Biochemist: The target is the aspartate carbamoyltransferase regulatory chain from a Xanthomonadales bacterium.

Target sequence: MSQKYMKVERIEHGTVIDHILPSMAFDVLRVLGLSRDKTMSILVNSHSKKGGRKDILKFEGVELSAEEANLVALVSPKATINIIVGGKVVKKFNAEAPPVVRGILTCSNPNCISNQDEPITTEFRLGKDESHRYVCTYCERDIVDLAKRVSA

Starting binder: MKKKKSKLQIVMQVKNGKIKVYVSDDDDKLSKELKKYDIKERVIKMVKLALKILGFDPDGDFEIIRYD

Modelled complex:
């Protein structure tokens, strides 16, 4: 019998993160820090109705908090969060880039004080311009390659 | 002139500490046998990355259920 690739399957209870930028699904997983005991599906390079490609994450039995959902926006700013109950979408919203991010990004400036041996919690603030870049509050530089700076 | 970009789609299911991987390539007319070998290596790298991110042993066992 055919065991073809799985397309986006509906779940009964949980969260679907749709419209993740192509190739970003694993970086979204890193940002969320989800436990290995969860049941999930990772869909890489799916077709988008908007044209082009996207990634999709499906988590069974997990309702993401607003704080967790906003962490997705660090990596994929326009992702759509769908909360599923009883097989139906009961809440749908776009991830919103948080104005301040603490403790989950490593500064890309190797000379930053936060990258020394001191126990300093990193802090980044969202720039107000259209670039939506994050700026380190210690060294005042833009973070480079943000997705690669997410701490395990 | 130039090689077509792969339109590889991958579905990874994580359940009970196991990863099952389903692979589909909808650009199948040229270099299919070469894509099979390249696809396998790419899939293995993705799975090891997923294992590492989720806190599993990246050298742990996993299963590729469908591979074109």
């Amino acid at each position: 019998m055919s065991q073809k690739y799985m397309k986006v399957e509906r779940i009964e209870h949980g969260t679907v993160i749709d419209h993740i930028l192509p190739s970003m699904a694993f970086d979204v997983l890193r940002v969320l820090g989800l436990s290995r005991d969860k049941t999930m599906s990772i869909l890489v390079n799916s077709h988008s109705k908007k044209g082009g490609r996207k990634d999709i994450l499906k988590f069974e039995g997990v309702e993401l908090s607003a704080e967790e959902a906003n962490l997705v926006a660090l990596v994929s700013p326009k992702a759509t969060i769908n909360i599923i109950v009883g097989g139906k979408v009961v809440k749908k919203f776009n991830a919103e880039a948080p104005p301040v991010v603490r403790g989950i990004l490593t500064c890309s400036n190797p000379n930053c004080i936060s990258n020394q041996d001191e126990p300093i919690t990193t802090e980044f603030r969202l720039g107000k311009d259209e670039s939506h870049r994050y700026v380190c509050t210690y060294c005042e530089r833009d973070i480079v390659d943000l997705a690669k700076r997410v701490s395990a | 002139m130039k090689k077509k970009k792969s339109k590889l789609q991958i579905v990874m299911q994580v359940k009970n500490g196991k990863i099952k991987v389903y692979v589909s390539d909808d650009d199948d007319k040229l270099s299919k046998e070469l894509k099979k070998y390249d696809i396998k290596e790419r899939v293995i790298k993705m799975v090891k990355l997923a294992l590492k991110i989720l806190g599993f042993d990246p050298d742990g066992d996993f299963e590729i259920i469908r591979y074109d």

Structural biologist: Every structure and binding effect we discuss is predicted by computation, not measured.

Biochemist: What happens with binder mutations Val23 to Ser and Leu49 to Ile?

Structural biologist: Val23 has no persistent target contact, while helical Leu49 rests against target Phe26. The pair is predicted to impair binding. Ile49 still meets that ring and Ser23 grazes target Met6, but binder Asp26 loses its hydrogen bond to target His47. Either mutation might unsettle the fold.

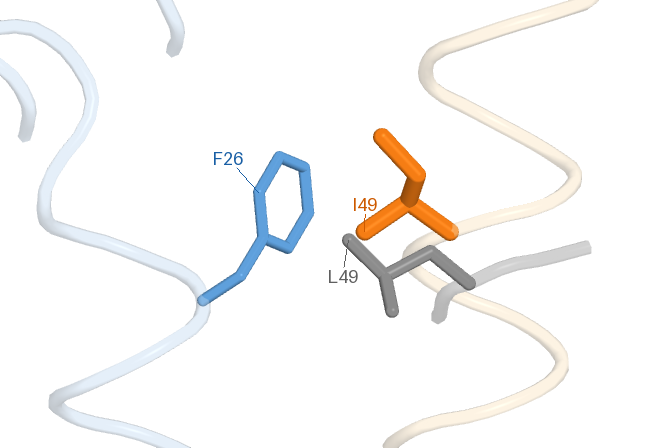
Leu49 to Ile beside target Phe26, with the old side chain gray, the new orange and the target blue. Only one of the repeated predictions is pictured each time, with dashes for its possible hydrogen bonds; the text goes by what most predictions agree on, which may be fewer bonds.

Biochemist: And Leu8 to Met with Leu49 to Lys?

Structural biologist: Leu8's backbone hydrogen-bonds to target Asn45, and Leu49 touches target Phe26. This mutant is predicted to improve binding and becomes the incumbent, the design we build on. Both contacts persist, leaving the gain unexplained.

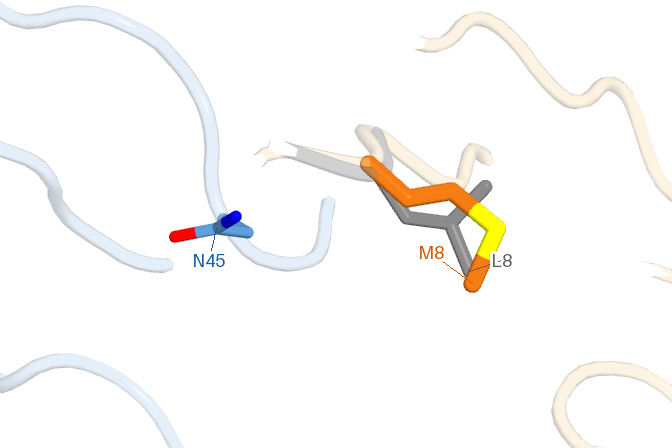
Leu8 to Met beside target Asn45.

Biochemist: Gln9 to Glu and Ile10 to Met?

Structural biologist: In the binder's first strand, Gln9 touches target Ser46 and Ile10 pairs backbones with target Val44. Predicted binding is essentially unchanged, so the incumbent stays. Glu9 hydrogen-bonds to target His47 and forms a salt bridge with target Arg53, while Met10 leans on Val44. Binder Met12 loses target Phe26, perhaps cancelling those gains.

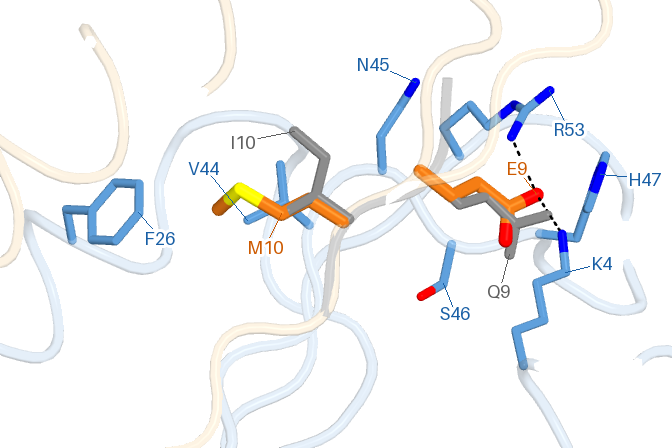
Gln9 to Glu and Ile10 to Met near target Phe26, Val44, His47 and Arg53.

Biochemist: What about Val11 to Leu with Tyr37 to Arg?

Structural biologist: Val11 lies against target Met6 and Leu43; helical Tyr37 has no regular target partner. Together the mutations are predicted to improve binding, and both are kept. Leu11 reaches target Met6 and Val8, while Arg37 stays unengaged. Binder Val14 and Gly17 gain target Arg36, and binder Leu54 gains target Ser35, suggesting better seating against that loop.

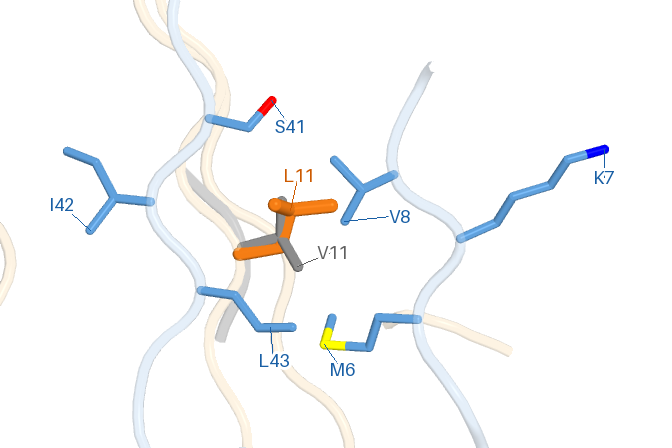
Val11 to Leu near target Met6, Val8 and Leu43.

Biochemist: Asp27 to Glu and Phe56 to Ile, in the binder's loops?

Structural biologist: Asp27 brushes target Lys4, and Phe56 lies against target Arg36. These are predicted to impair binding. Glu27 disengages and Ile56 retains Arg36, but despite gains elsewhere, the newly acquired contacts with target Ser35 and Arg36 disappear. A flat ring may support the arginine better.

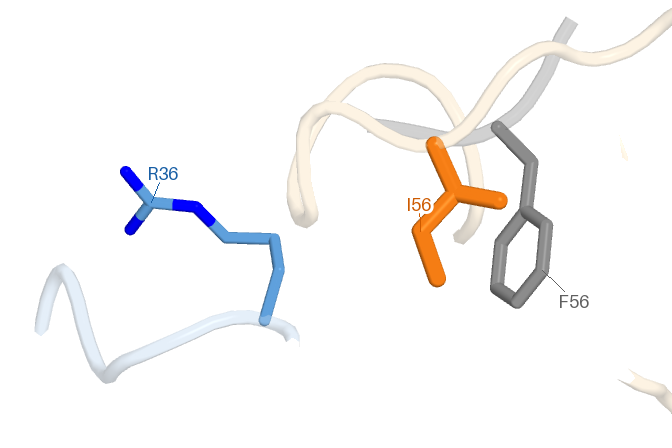
Phe56 to Ile beside target Arg36.

Biochemist: How about Asp25 to Glu with Lys49 to Arg?

Structural biologist: Asp25, in the second strand, skims target Lys4; Lys49 meets target Phe26. Predicted binding holds level, and neither is kept. Glu25 loses contact. Arg49 keeps Phe26 and adds a salt bridge to target Asp27, possibly offset by repulsion from nearby target Arg30.

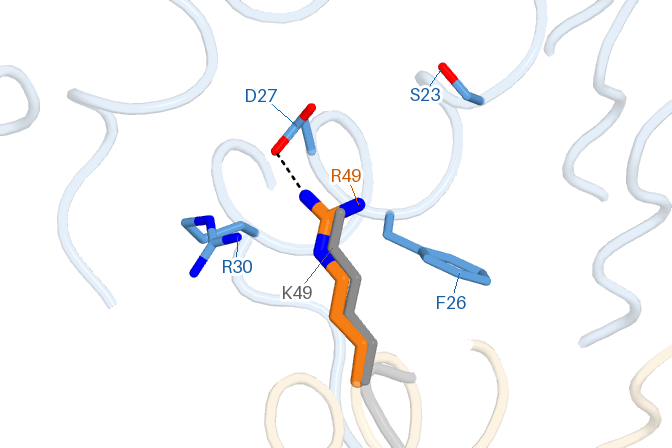
Lys49 to Arg near target Phe26, Asp27 and Arg30.

Biochemist: Ile10 to Met with Gly55 to Gln?

Structural biologist: Ile10 pairs with target Val44, and loop residue Gly55 grazes target Arg36. The mutant is predicted to impair binding. Met10 reaches target Phe26 while binder Met12 again loses it, suggesting competition. Gln55's backbone bonds to Arg36, but binder Val14 and Gly17 let go of that arginine.

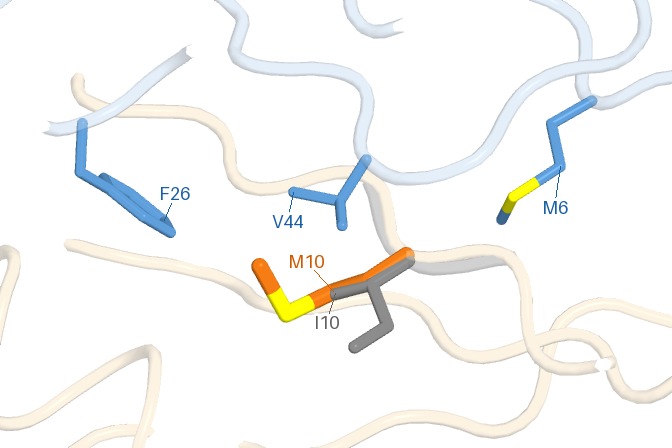
Ile10 to Met near target Met6, Phe26 and Val44.

Biochemist: And Ser6 to His with Lys15 to Gln?

Structural biologist: Ser6, in a loop, brushes target Asn45; Lys15 touches target Thr39. Binding is predicted to stay similar, so the incumbent remains. His6 makes no lasting contact and Gln15 keeps Thr39, which apparently needs no positive charge.

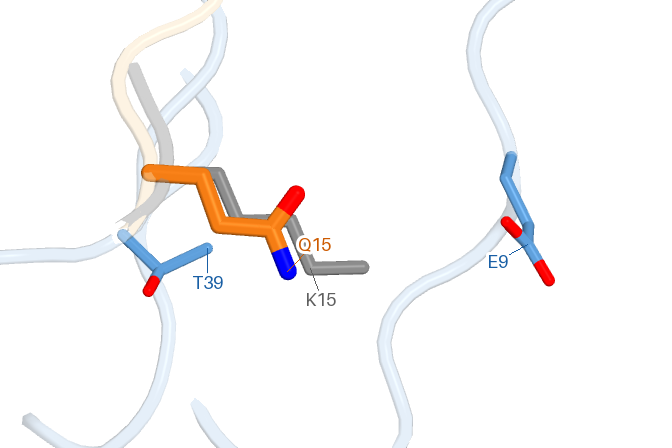
Lys15 to Gln near target Glu9 and Thr39.

Biochemist: Lys36 to Tyr and Ala50 to Gly, in the binder's helix?

Structural biologist: Lys36 has no consistent target partner, while Ala50 sits against target Phe26. This pair is predicted to improve binding and joins the incumbent. Tyr36 remains unengaged and Gly50 only skims Phe26. Binder Ile10 now nestles against target Val44, Lys49 forms a salt bridge with target Asp27, and Gly55 bonds to target Arg36, though Ile53 loses target Leu29. Removing a methyl may let the helix resettle, but neither mutation is tested alone.

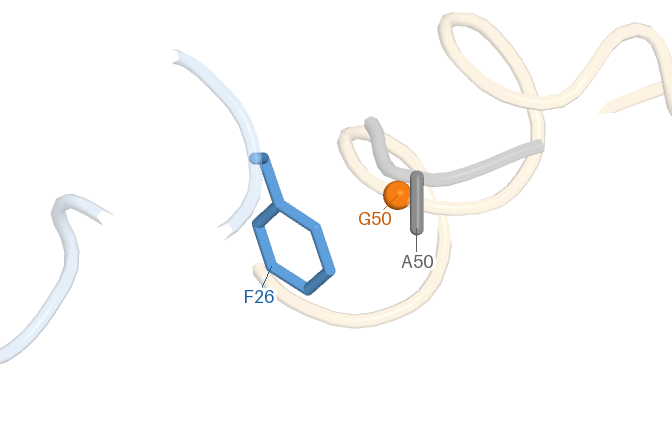
Ala50 to Gly beside target Phe26.

Biochemist: What of Ser6 to Ala with Gln13 to Ile?

Structural biologist: Ser6 now has no stable contact; Gln13 lightly touches target Met40 and Ser41. Predicted binding hardly moves, and neither is adopted. Ala6 grazes target Asn45 and Ile13 keeps the same faint contacts, probably burying little extra surface.

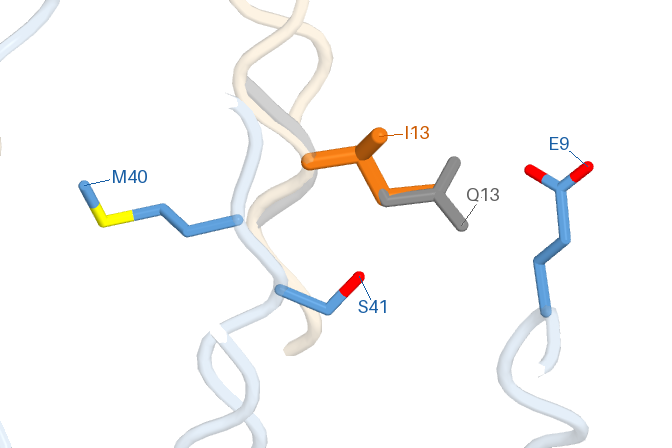
Gln13 to Ile near target Met40 and Ser41.

Biochemist: Lys5 to Glu and Tyr22 to Glu?

Structural biologist: Lys5 is unengaged in a loop, and second-strand Tyr22 skims target Met6. Binding is predicted to be much the same, so the incumbent stands. Glu5 brushes target Asn45 and Glu22 brushes Met6, neither finding a charged partner on the target.

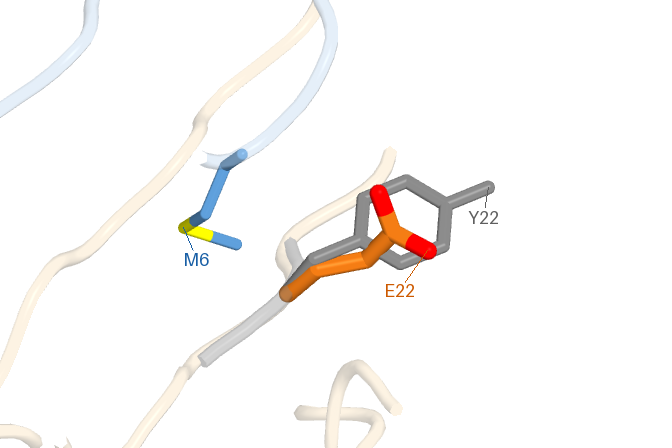
Tyr22 to Glu beside target Met6.

Biochemist: And Val21 to Ala with Tyr22 to Glu?

Structural biologist: Val21 has no persistent target contact, and Tyr22 just reaches target Met6. This combination is predicted to impair binding severely. Contacts at both positions are unchanged, yet binder Val14 and Gly17 lose target Arg36, and Lys49 loses its salt bridge. Since Glu22 is tolerated in the previous mutant, I suspect Val21 supports the fold.

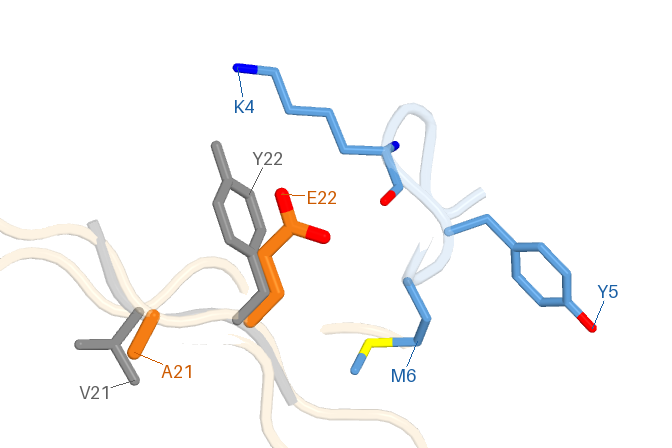
Val21 to Ala and Tyr22 to Glu with target Lys4, Tyr5 and Met6.

Biochemist: Gln13 to Ile together with Tyr22 to Glu?

Structural biologist: Gln13 grazes target Met40 and Ser41, and Tyr22 target Met6. Although each is tolerated in another pairing, together they are predicted to impair binding. Those light touches persist and binder Leu11 gains target Leu43, so the contacts don't explain it.

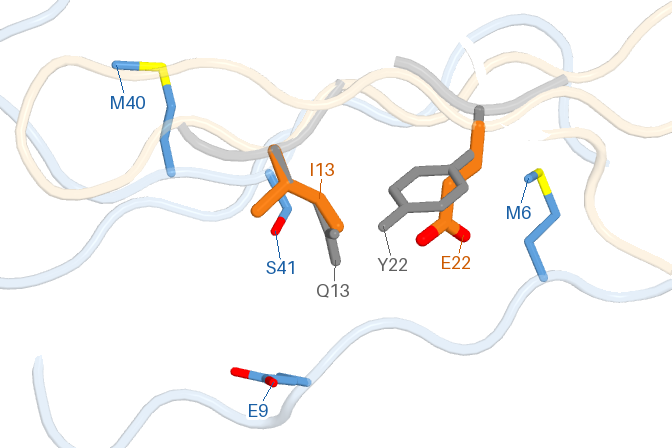
Gln13 to Ile and Tyr22 to Glu near target Met6, Met40 and Ser41.

Biochemist: How about Gln13 to Ile with Tyr67 to Ile?

Structural biologist: Gln13 has those same light contacts; Tyr67, near the binder's end, rests on target Met6 and hydrogen-bonds to target Lys7's backbone. The mutant is predicted to impair binding. Ile13 changes little, while Ile67 keeps Met6 but lacks a hydroxyl and loses the bond, a plausible cost.

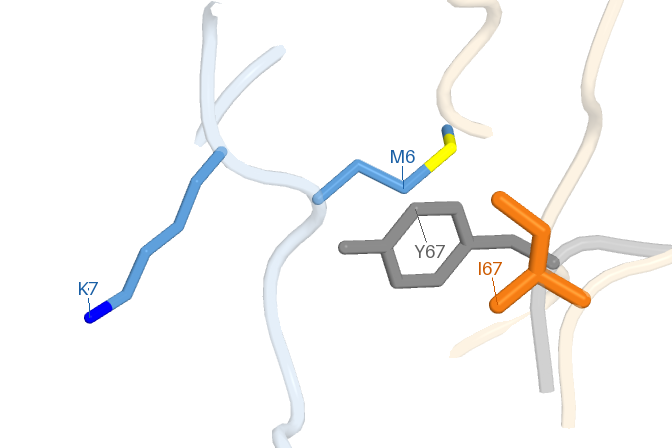
Tyr67 to Ile near target Met6 and Lys7.

Biochemist: Leu54 to Val and Tyr67 to Met?

Structural biologist: Helical Leu54 nestles among target Leu29, Ser35 and Met40 and shares a backbone hydrogen bond with target Arg36. Tyr67 holds target Met6 and Lys7. These mutations are predicted to impair binding greatly. The mutant cannot be reliably placed on the target, so its contacts are unknown. Valine's shorter reach and the missing hydroxyl could both matter.

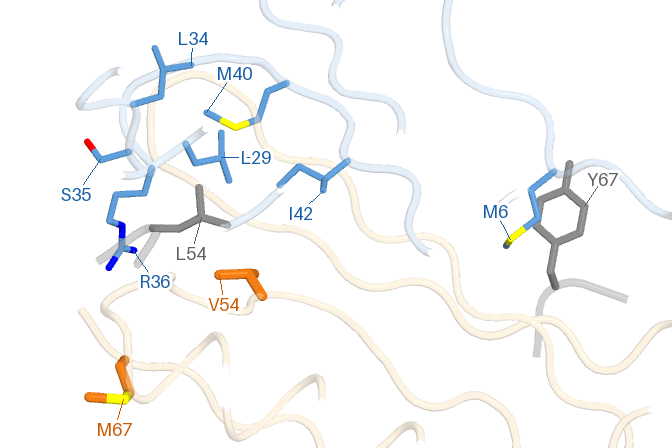
Leu54 to Val and Tyr67 to Met, overlaid on the earlier design's pose, near target Met6, Leu29, Ser35, Arg36 and Met40.

Biochemist: And Lys49 to Tyr with Gly55 to Glu?

Structural biologist: Lys49 engages target Phe26 and Asp27; Gly55's backbone bonds to target Arg36. The pair is predicted to impair binding. Tyr49 spreads across target Phe26, Asp27, Arg30 and Lys148, with hydrogen bonds replacing the salt bridge. However, Glu55 disengages, binder Ile53 loses Phe26, and binder Leu54 loses target Ser35 and its Arg36 bond. Either larger side chain might displace the helix's end.

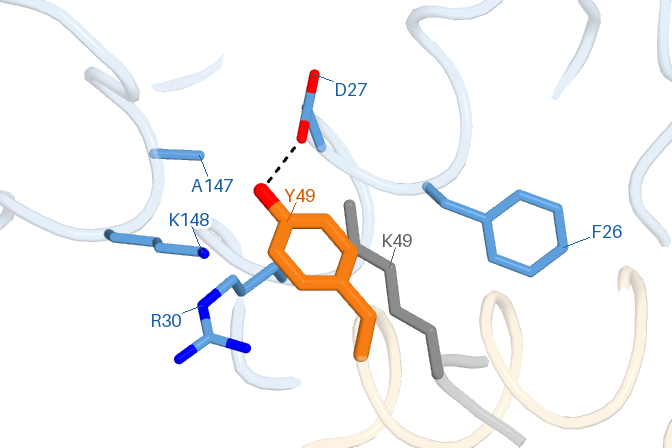
Lys49 to Tyr, with the old binder overlaid on the new pose, near target Phe26, Asp27, Arg30 and Lys148.

Biochemist: Gln13 to Glu with Phe56 to Leu?

Structural biologist: Gln13 skims target Met40 and Ser41, and Phe56 leans on target Arg36. This mutant is predicted to impair binding. Glu13 keeps its faint contacts, but Leu56 loses Arg36, as do binder Val14 and Gly17. That echoes Ile56, again suggesting the ring helps position the arginine.

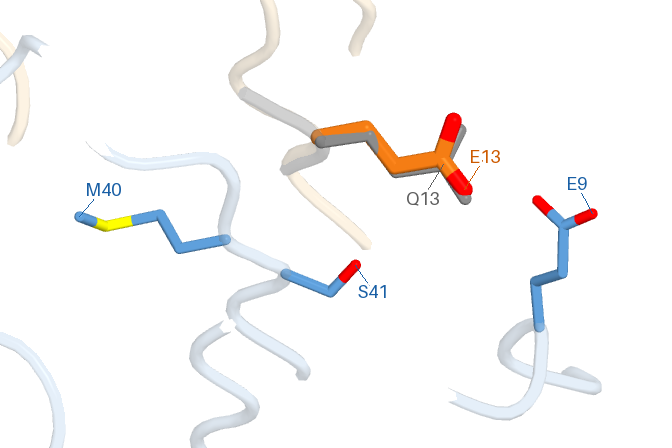
Gln13 to Glu near target Glu9, Met40 and Ser41.

Biochemist: What about Met12 to Val with Ser24 to Trp?

Structural biologist: Met12 touches target Phe26 and Ile42, pairing backbones with the latter; Ser24 sits against target Lys4 and Met6. The mutations are predicted to impair binding sharply. Val12 keeps Ile42 but loses Phe26. Trp24 meets target Met6 and Leu43, while binder Gln9 loses Lys4 and Met6. Valine may be too short, tryptophan too bulky, or both.

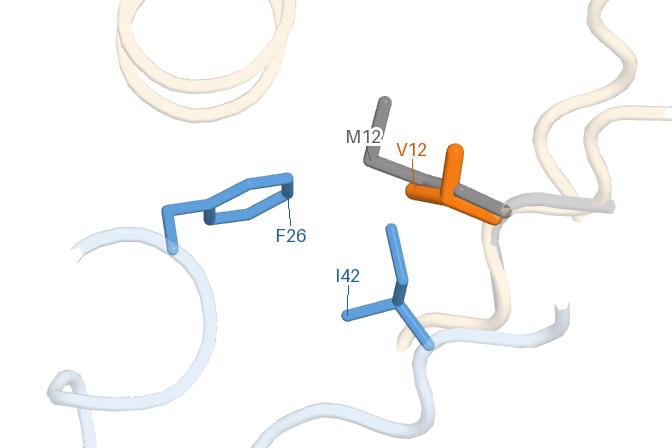
Met12 to Val near target Phe26 and Ile42.

Biochemist: Which design is best overall?

Structural biologist: The incumbent carrying Leu8 to Met, Val11 to Leu, Lys36 to Tyr, Tyr37 to Arg, Leu49 to Lys and Ala50 to Gly. Together these are predicted to improve binding greatly over the start, with a confidently modelled interface.

Final binder: MKKKKSKMQILMQVKNGKIKVYVSDDDDKLSKELKYRDIKERVIKMVKKGLKILGFDPDGDFEIIRYD

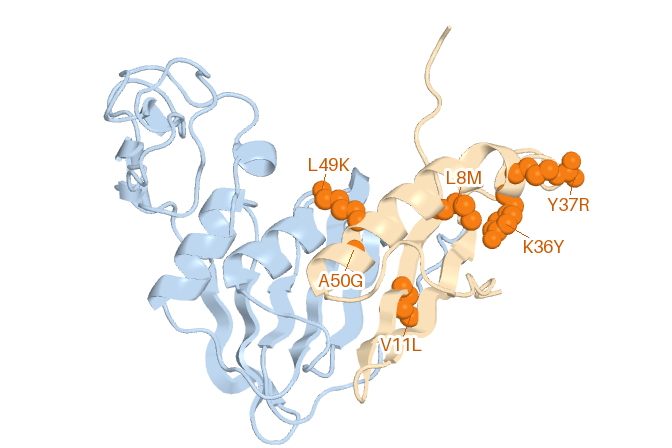
The final complex, with the target pale blue, the binder pale orange and side chains that differ from the start as orange spheres.

Biochemist: So what does this target want from a binder?

Structural biologist: The predictions favor a binder strand whose Ile10, Met12 and Val14 pair backbones with target Val44, Ile42 and Met40, with Leu11 covering target Met6 and Val8. Around target Phe26, they favor long, hydrophobic Met12, plus Ile53, tiny Gly50 and a Lys49 that also reaches target Asp27. Binder Leu54, Gly55 and aromatic Phe56 hold the target's Arg36 loop, helped by Val14 and Gly17. Binder Gln9, small Ser24 and Tyr67 engage the target's N-terminal stretch, and binder Asp26 complements target His47 and Arg53.

Because the mutations come in pairs, individual preferences are inferences. Still, the predictions argue against shortening binder positions 12, 21 or 54, enlarging 24 or 55, or removing the rings at 56 or 67. They favor preserving the contacts around target Phe26 and Arg36 over adding new ones at their expense.